Researcher: The target is an ADF-H domain-containing protein from Agaricomycetes incertae sedis.

Target sequence: MSHTVDIPQELKDSIRKFRFARHKGNAALVVKINKQKLIMEEVETFNNITLEELADELPEASPRYVVLSYNLEHKDGRTSSPLVIINWAPSCETSLLTLHASAFLDFQSTVDVGKCLEVRDGAEGLTKDILDAKLLS

Starting minibinder: SNLSVEEKHVIKMRELGKLIRMTQRAERQLAESSDGEERAMLRRRVAMLKAEIIAALAYAQELEREIAQ

Co-folded model of the target and the binder:
């Protein structure tokens, strides 16, 4: 696994706490790379947020990793809160995308969440229909 | 050299990719090493490679801004 970008223990602990917490609605923990230190940093945690609101909070021209607790409605009316990684990679500087891509597998392995959605189109790539299709299959 | 901004950018991005791969290799070697002297050398090498990555990123971003003008 790559160690080009360090994942501090404090961030690992925060992600683990997020993974095991009970969330109402959608919840998201947002991580960025600090390119000056080559470390991953928690930016913000959102609770009870719609996908549209989350997309508005994510930068239009900068990549992020997101751990999303998604409020999934099943066909039988049950709800669940599966975790999914949102690989937020909008069009931006190729150098930033290269660094972001180089560290993604290490992030995914550390977070230990099996489902991932890559989003390159901004809000259009982060919708209920897309997440439902990914998670109900 | 009288390389265009685009040619400089291609070269720098190739350098960045190589530096990332070299860093990944050095980190794997460090994780597998149990010899104290070897570990100390590998830590210094990783630190030096990361400093080069930071510089290469800054230069690549400068070129990308020039290309976007």
């Amino acid at each position: 696994m790559s160690h080009t970008v360090d994942i501090p223990q404090e961030l690992k602990d925060s992600i683990r706490k997020f993974r095991f917490a009970r969330h109402k609605g959608n919840a998201a923990l947002v991580v960025k790379i600090n390119k000056q230190k080559l470390i991953m940093e928690e930016v913000e945690t959102f609770n009870n947020i719609t996908l549209e609101e989350l997309a508005d909070e994510l930068p239009e021209a900068s990549p992020r990793y997101v751990v999303l607790s998604y409020n999934l409605e099943h066909k039988d009316g049950r709800t669940s809160s599966p975790l999914v990684i949102i690989n937020w990679a909008p069009s931006c500087e190729t150098s930033l995308l290269t660094l972001h891509a180089s560290a993604f597998l290490d992030f995914q392995s550390t977070v230990d969440v099996g489902k991932c959605l890559e989003v390159r189109d901004g809000a259009e790539g982060l919708t209920k229909d897309i997440l439902d299709a990914k998670l109900l299959s | 050299s009288n390389l265009s901004v685009e040619e400089k950018h291609v070269i720098k991005m190739r350098e960045l990719g190589k530096l990332i791969r070299m860093t990944q290799r050095a980190e794997r070697q460090l994780a597998e090493s149990s010899d104290g002297e070897e570990r100390a050398m590998l830590r210094r090498r990783v630190a030096m490679l990361k400093a080069e990555i930071i510089a290469a990123l800054a230069y690549a971003q400068e070129l990308e801004r020039e290309i976007a003008q």

Modeller: Every structure and binding effect discussed here is a computational prediction, not a measurement.

Researcher: What do Ile20Tyr and Gln24Asn do in the binder's first helix?

Modeller: The variant underperforms the starting design in silico. Neither can be placed on the target with confidence, so contacts cannot explain the difference, and the starting design stays.

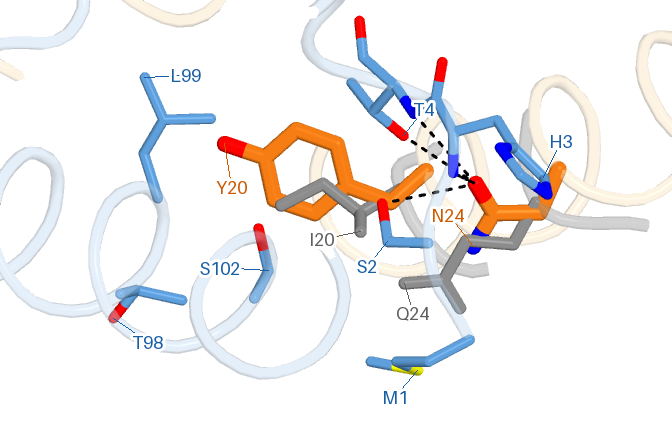
Ile20Tyr and Gln24Asn near target Ser2, His3, Thr4 and Leu99, with old side chains gray, new ones orange and target residues blue. The close-ups each come from a single predicted structure, whose polar contacts are dashed; the text goes by what most predictions agree on, which may be fewer bonds.

Researcher: What about Glu27Tyr in the first helix with Ile53Trp in the second?

Modeller: That pair also comes out behind in the prediction. Even with two large aromatic side chains, the binder finds no reliable position, so neither is kept.

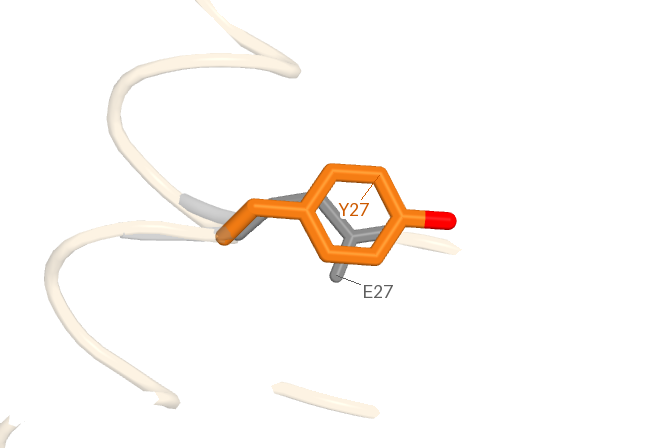
Glu27Tyr, with the old binder laid onto the new pose and no target residue near enough to draw.

Researcher: And Ile11Pro in the first helix with Ile53Val?

Modeller: This variant outperforms the start in silico and becomes the best design so far. A credible pose appears, with the binder's Val53 resting against target Thr4 and Leu38. A compact hydrophobic side chain may suit that spot. Pro11 makes no lasting target contact, but proline can reshape a helix, so the credit cannot be assigned.

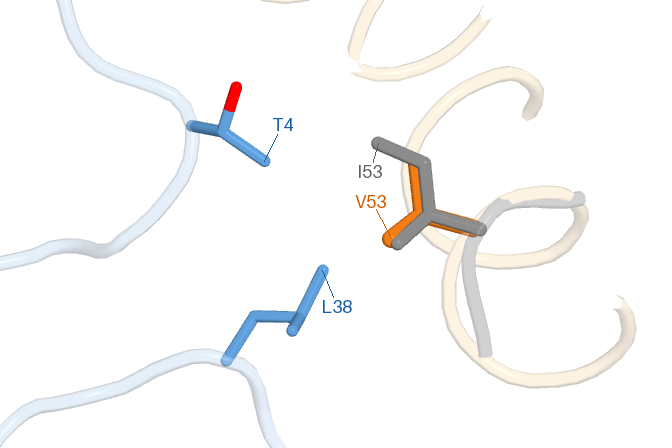
Ile53Val beside target Thr4 and Leu38.

Researcher: With those in place, how do Leu16Ala and Ile20Lys fare?

Modeller: They are expected to hurt badly, and are dropped. The binder's Leu16 lies against target Ser95, while its Ile20 touches target Leu99 and Ser102 and has a backbone hydrogen bond to Thr4. With the substitutions, the pose becomes uncertain again. Shrinking one hydrophobic side chain and charging the other probably undermines the first helix's packing.

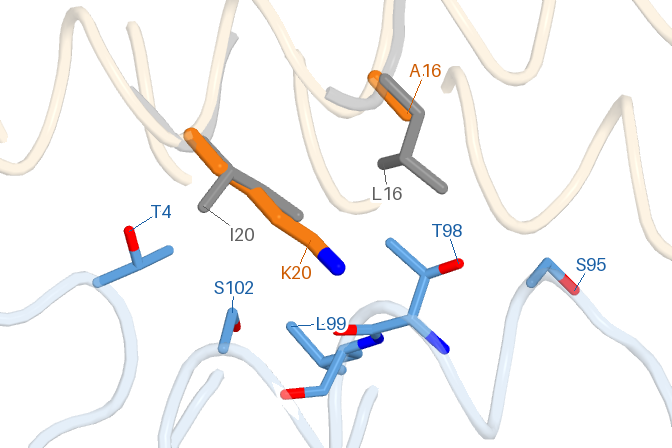
Leu16Ala and Ile20Lys laid onto the earlier pose, near target Thr4, Ser95, Leu99 and Ser102.

Researcher: What happens with Gly17Arg and Glu27Arg, both in the first helix?

Modeller: The variant comes out far ahead in the prediction, and both are carried forward. The binder's Glu27 touches target Ser2 but sits near the like charge of Asp6. Arg27 forms a salt bridge with that aspartate, hydrogen bonds to the backbone of target His3 and lies against Ser2 and His3. Turning repulsion into attraction is the likeliest explanation. The binder's Arg17 only grazes target Thr98, though replacing glycine may also steady the helix.

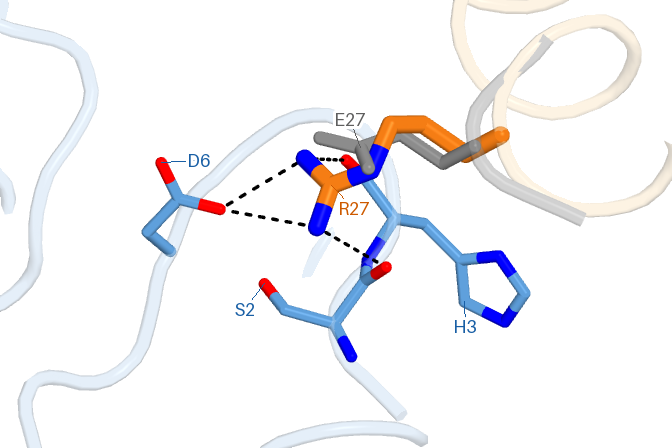
Glu27Arg with target Ser2, His3 and Asp6.

Researcher: What of Glu52Arg and Ile54Val in the second helix?

Modeller: They underperform by a wide margin in silico and are set aside. Binder position 52 has no steady target contact either way, and Val54 meets target Gln36 and Leu38 just as isoleucine does. The binder's Gln61 loses touch with target Lys35, but that hardly explains so large a drop.

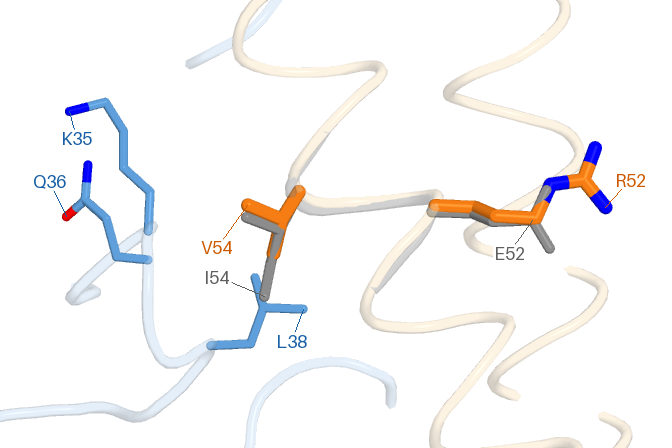
Glu52Arg and Ile54Val, with target Lys35, Gln36 and Leu38.

Researcher: And Met41Arg with Lys50Arg, in the same helix?

Modeller: The prediction puts this variant behind, so the best design so far stands. Like lysine, the binder's Arg50 pairs with target Asp6 and leans on Leu38, and it adds hydrogen bonds to the backbone of target Thr4 and Lys37. Binder position 41 stays off the interface. Elsewhere, the binder's Gln24 loses target His3, and its Gln61 loses target Lys35 and Leu96. Extra bonds at one position do not guarantee a better whole.

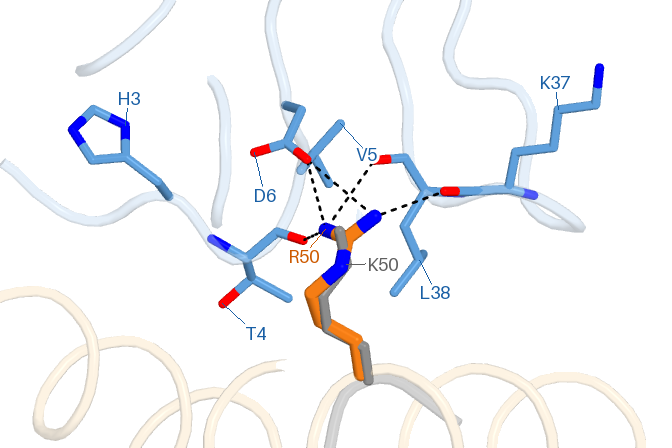
Lys50Arg among target Thr4, Asp6, Lys37 and Leu38.

Researcher: Suppose Lys50Arg and Ile54Val come together with Arg43Glu?

Modeller: That combination outperforms the best design so far in silico, and all three are kept. The binder's Arg50 again adds bonds to the target backbone at Thr4 and Lys37, as its branched guanidinium group allows. Its Val54 retains target Gln36 and Leu38, and its Glu43 makes no steady contact. The binder's Gln61 again loses target Lys35 and Leu96, so that loss is not decisive. The earlier setbacks may owe more to the arginines at binder positions 41 and 52, but no variant isolates this.

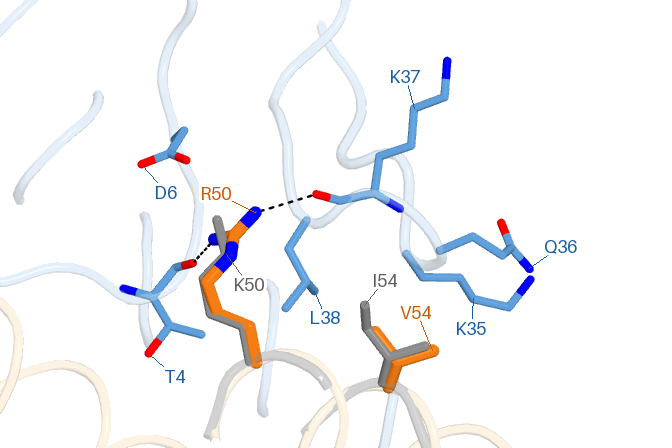
Lys50Arg and Ile54Val with target Thr4, Asp6, Gln36, Lys37 and Leu38.

Researcher: How do Leu16Met and Arg27Lys compare?

Modeller: They come out about level in the prediction and are not adopted. The binder's Met16 keeps leucine's contact with target Ser95 and also reaches Leu99. Its Lys27 preserves the salt bridge to target Asp6 and engages Ser2 and His3. Each substitution conserves the side chain's character, hydrophobic or positive, which probably explains the tolerance.

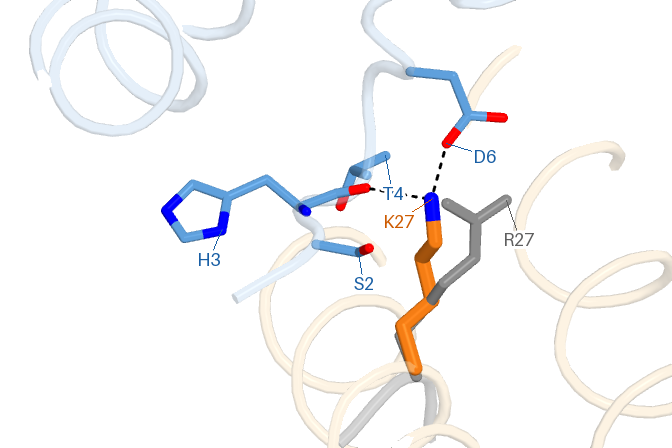
Arg27Lys near target Ser2, His3 and Asp6.

Researcher: What if three binder arginines change, through Arg17Asp, Arg28Glu and Arg50Leu?

Modeller: That is expected to hurt a great deal, and all three arginines stay. The binder's Leu50 still touches target Leu38 but cannot form the salt bridge or the backbone bonds. The binder's Arg27 also loses its bridge, leaving target Asp6 without either partner, which is the likeliest cause. Meanwhile the binder's Asp17 gives up the contact with target Thr98, and its Glu28 gains a backbone hydrogen bond to target Ser2.

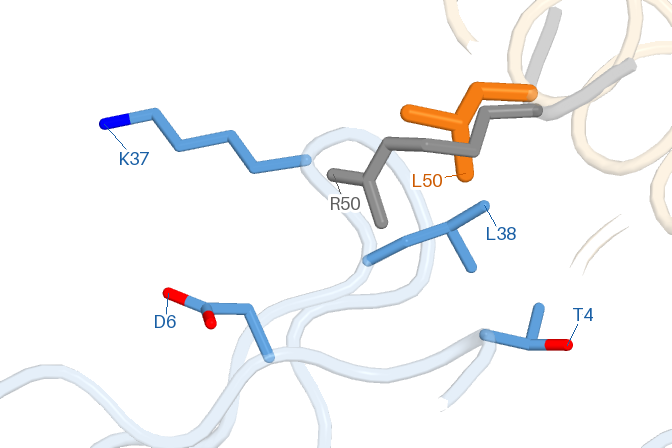
Arg50Leu with target Thr4, Asp6, Lys37 and Leu38.

Researcher: What about Lys18Ala in the first helix and Asp35Ser in the binder's loop?

Modeller: This variant comes out ahead in the prediction and becomes the best design so far. Neither position touches the target steadily before or after, so contacts offer no explanation. Alanine favors helices, which may help the binder's own fold.

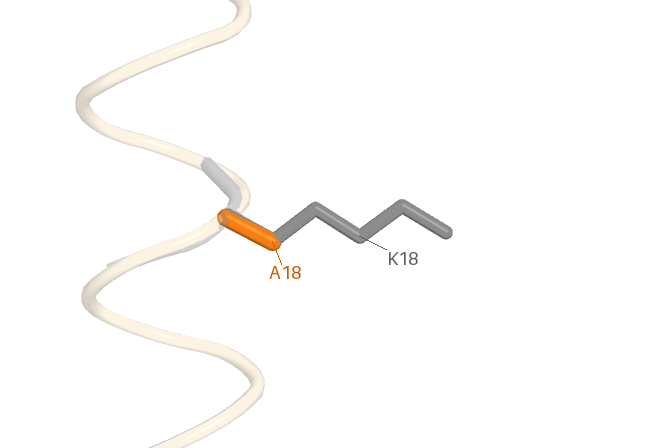
Lys18Ala, with no target residue close enough to draw.

Researcher: From there, what do Ile20Glu, Leu57Trp and Glu64Arg do?

Modeller: The variant underperforms severely in silico and is discarded. It loses any dependable pose, and all three original residues are at the interface. The binder's Ile20 packs against target Leu99 and Ser102, and its Leu57 against target Lys35 and Ser95. Its Glu64 lies along target Glu93 to Ser95, hydrogen bonding to Ser95 and to the backbone of Thr94 and Ser95. A charge beside leucine, excess bulk or the loss of that carboxylate could each be responsible.

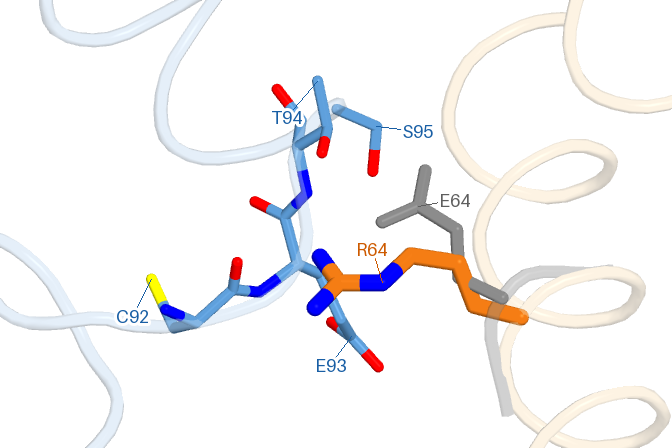
Glu64Arg laid onto the earlier pose, beside target Glu93, Thr94 and Ser95.

Researcher: And Thr23Gln with Val54Phe?

Modeller: They fall far behind in the prediction, so neither is kept. The binder's Gln23 keeps threonine's contact with target Thr4 and adds hydrogen bonds to it and to the Ser2 backbone. Its Phe54 meets target Gln36 and Leu38, as valine does. However, the binder's Ile20 loses target Leu99 and its backbone bond to Thr4. The larger side chains may nudge the binder out of its close fit.

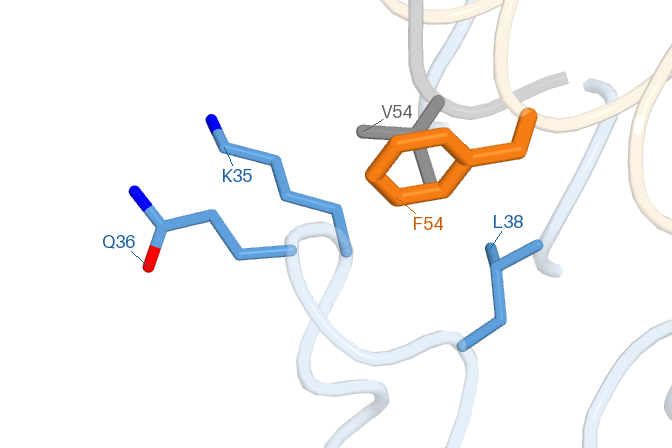
Val54Phe against target Lys35, Gln36 and Leu38.

Researcher: How does the binder do with Gln24Ser and Ala60Glu?

Modeller: The pair is expected to hurt considerably and is left out. The binder's Gln24 simply rests on target His3, whereas Ser24 hydrogen bonds to target Ser2, Thr4 and the His3 backbone. Its Glu60 presses on target Ser95, which alanine only brushes. Yet binder Ile20 loses target Ser102, binder Leu57 trades target Lys35 for Leu99, and binder Gln61 loses its bond to target Glu93. A longer, acidic residue at position 60 may disturb this patch, though Ser24 could contribute too.

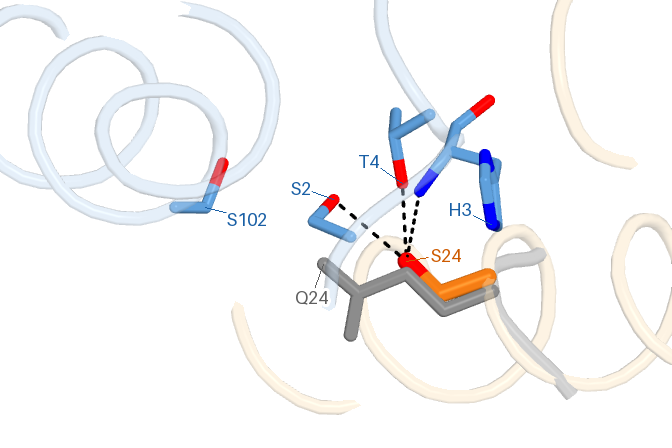
Gln24Ser near target Ser2, His3, Thr4 and Ser102.

Researcher: What comes of Ala18Arg and Arg50Lys?

Modeller: In silico they underperform, and the best design so far is unchanged. The binder's Lys50 holds on to target Asp6 and Leu38 but lacks arginine's bonds to the backbone of Thr4 and Lys37. That may matter, although Arg18, which has no steady target contact, also replaces an alanine from an earlier improvement.

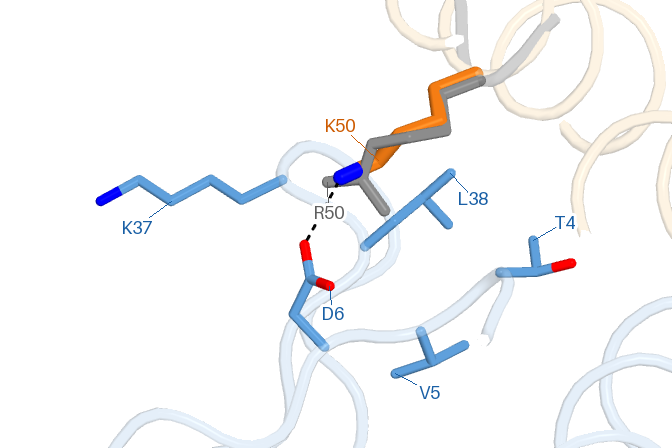
Arg50Lys with target Thr4, Asp6, Lys37 and Leu38.

Researcher: And Arg27Lys with Glu64Tyr?

Modeller: This variant comes out far behind in the prediction and is not kept. The binder's Lys27 retains the salt bridge to target Asp6 and the bond to the His3 backbone. Its Tyr64 touches only target Glu93, losing glutamate's hydrogen bonds to Thr94 and Ser95, and binder Gln61 and Arg65 lose their bonds to target Glu93. Since Lys27 is tolerated alongside Leu16Met, Glu64Tyr is the likelier cause. A carboxylate suits the backbone amides exposed at the start of a target helix.

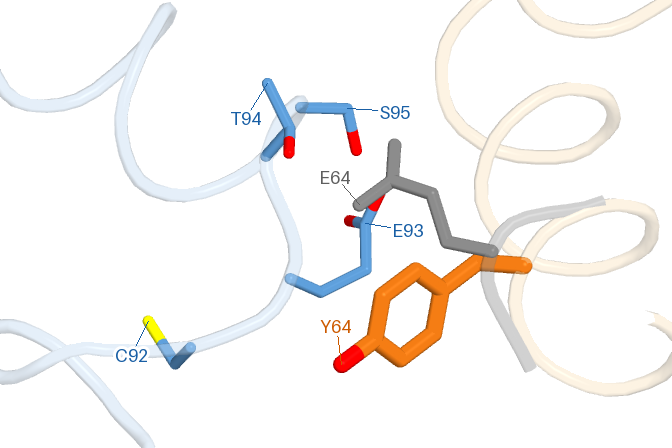
Glu64Tyr beside target Glu93, Thr94 and Ser95.

Researcher: Which design is best overall?

Modeller: The one combining Ile11Pro, Gly17Arg, Lys18Ala, Glu27Arg, Asp35Ser, Arg43Glu, Lys50Arg, Ile53Val and Ile54Val. It far outperforms the start in silico, with a confidently predicted interface.

Final sequence: SNLSVEEKHVPKMRELRALIRMTQRARRQLAESSSGEERAMLERRVAMLRAEVVAALAYAQELEREIAQ

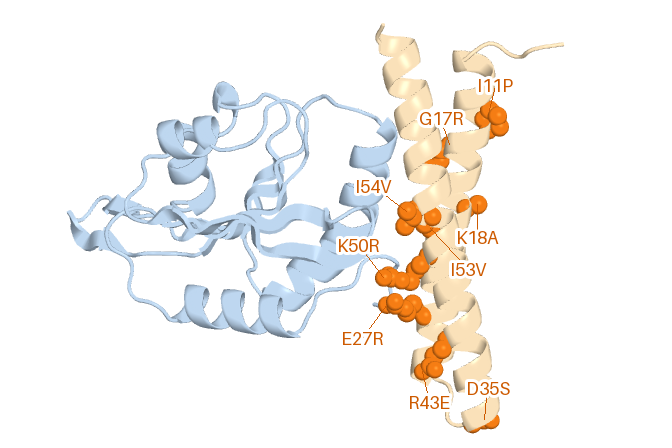
The final complex, with the target pale blue, the binder pale orange and side chains that differ from the start as orange spheres.

Researcher: So what does this target want from a binder?

Modeller: The predictions favor positive charges at binder positions 27 and 50, both pairing with target Asp6. Arginine or lysine appears to serve at 27, while arginine at 50 also reaches the target backbone. They favor glutamate at binder position 64, hydrogen bonding to target Thr94 and Ser95, with the binder's Gln61 and Arg65 engaging target Glu93.

Between these polar anchors, they favor aliphatic side chains on the binder: Val53 and Val54 against target Leu38, Leu57 and Leu16 against target Ser95, and Ile20 against target Leu99. The binder's Met13, Thr23 and Gln24 complete the surface.

Although the substitutions come in groups, the predictions argue against an acid facing target Asp6, a charge at binder position 20, aromatic bulk at 53, 54 or 57, replacing the binder's Glu64, and adding hydrogen bonds at the expense of existing packing.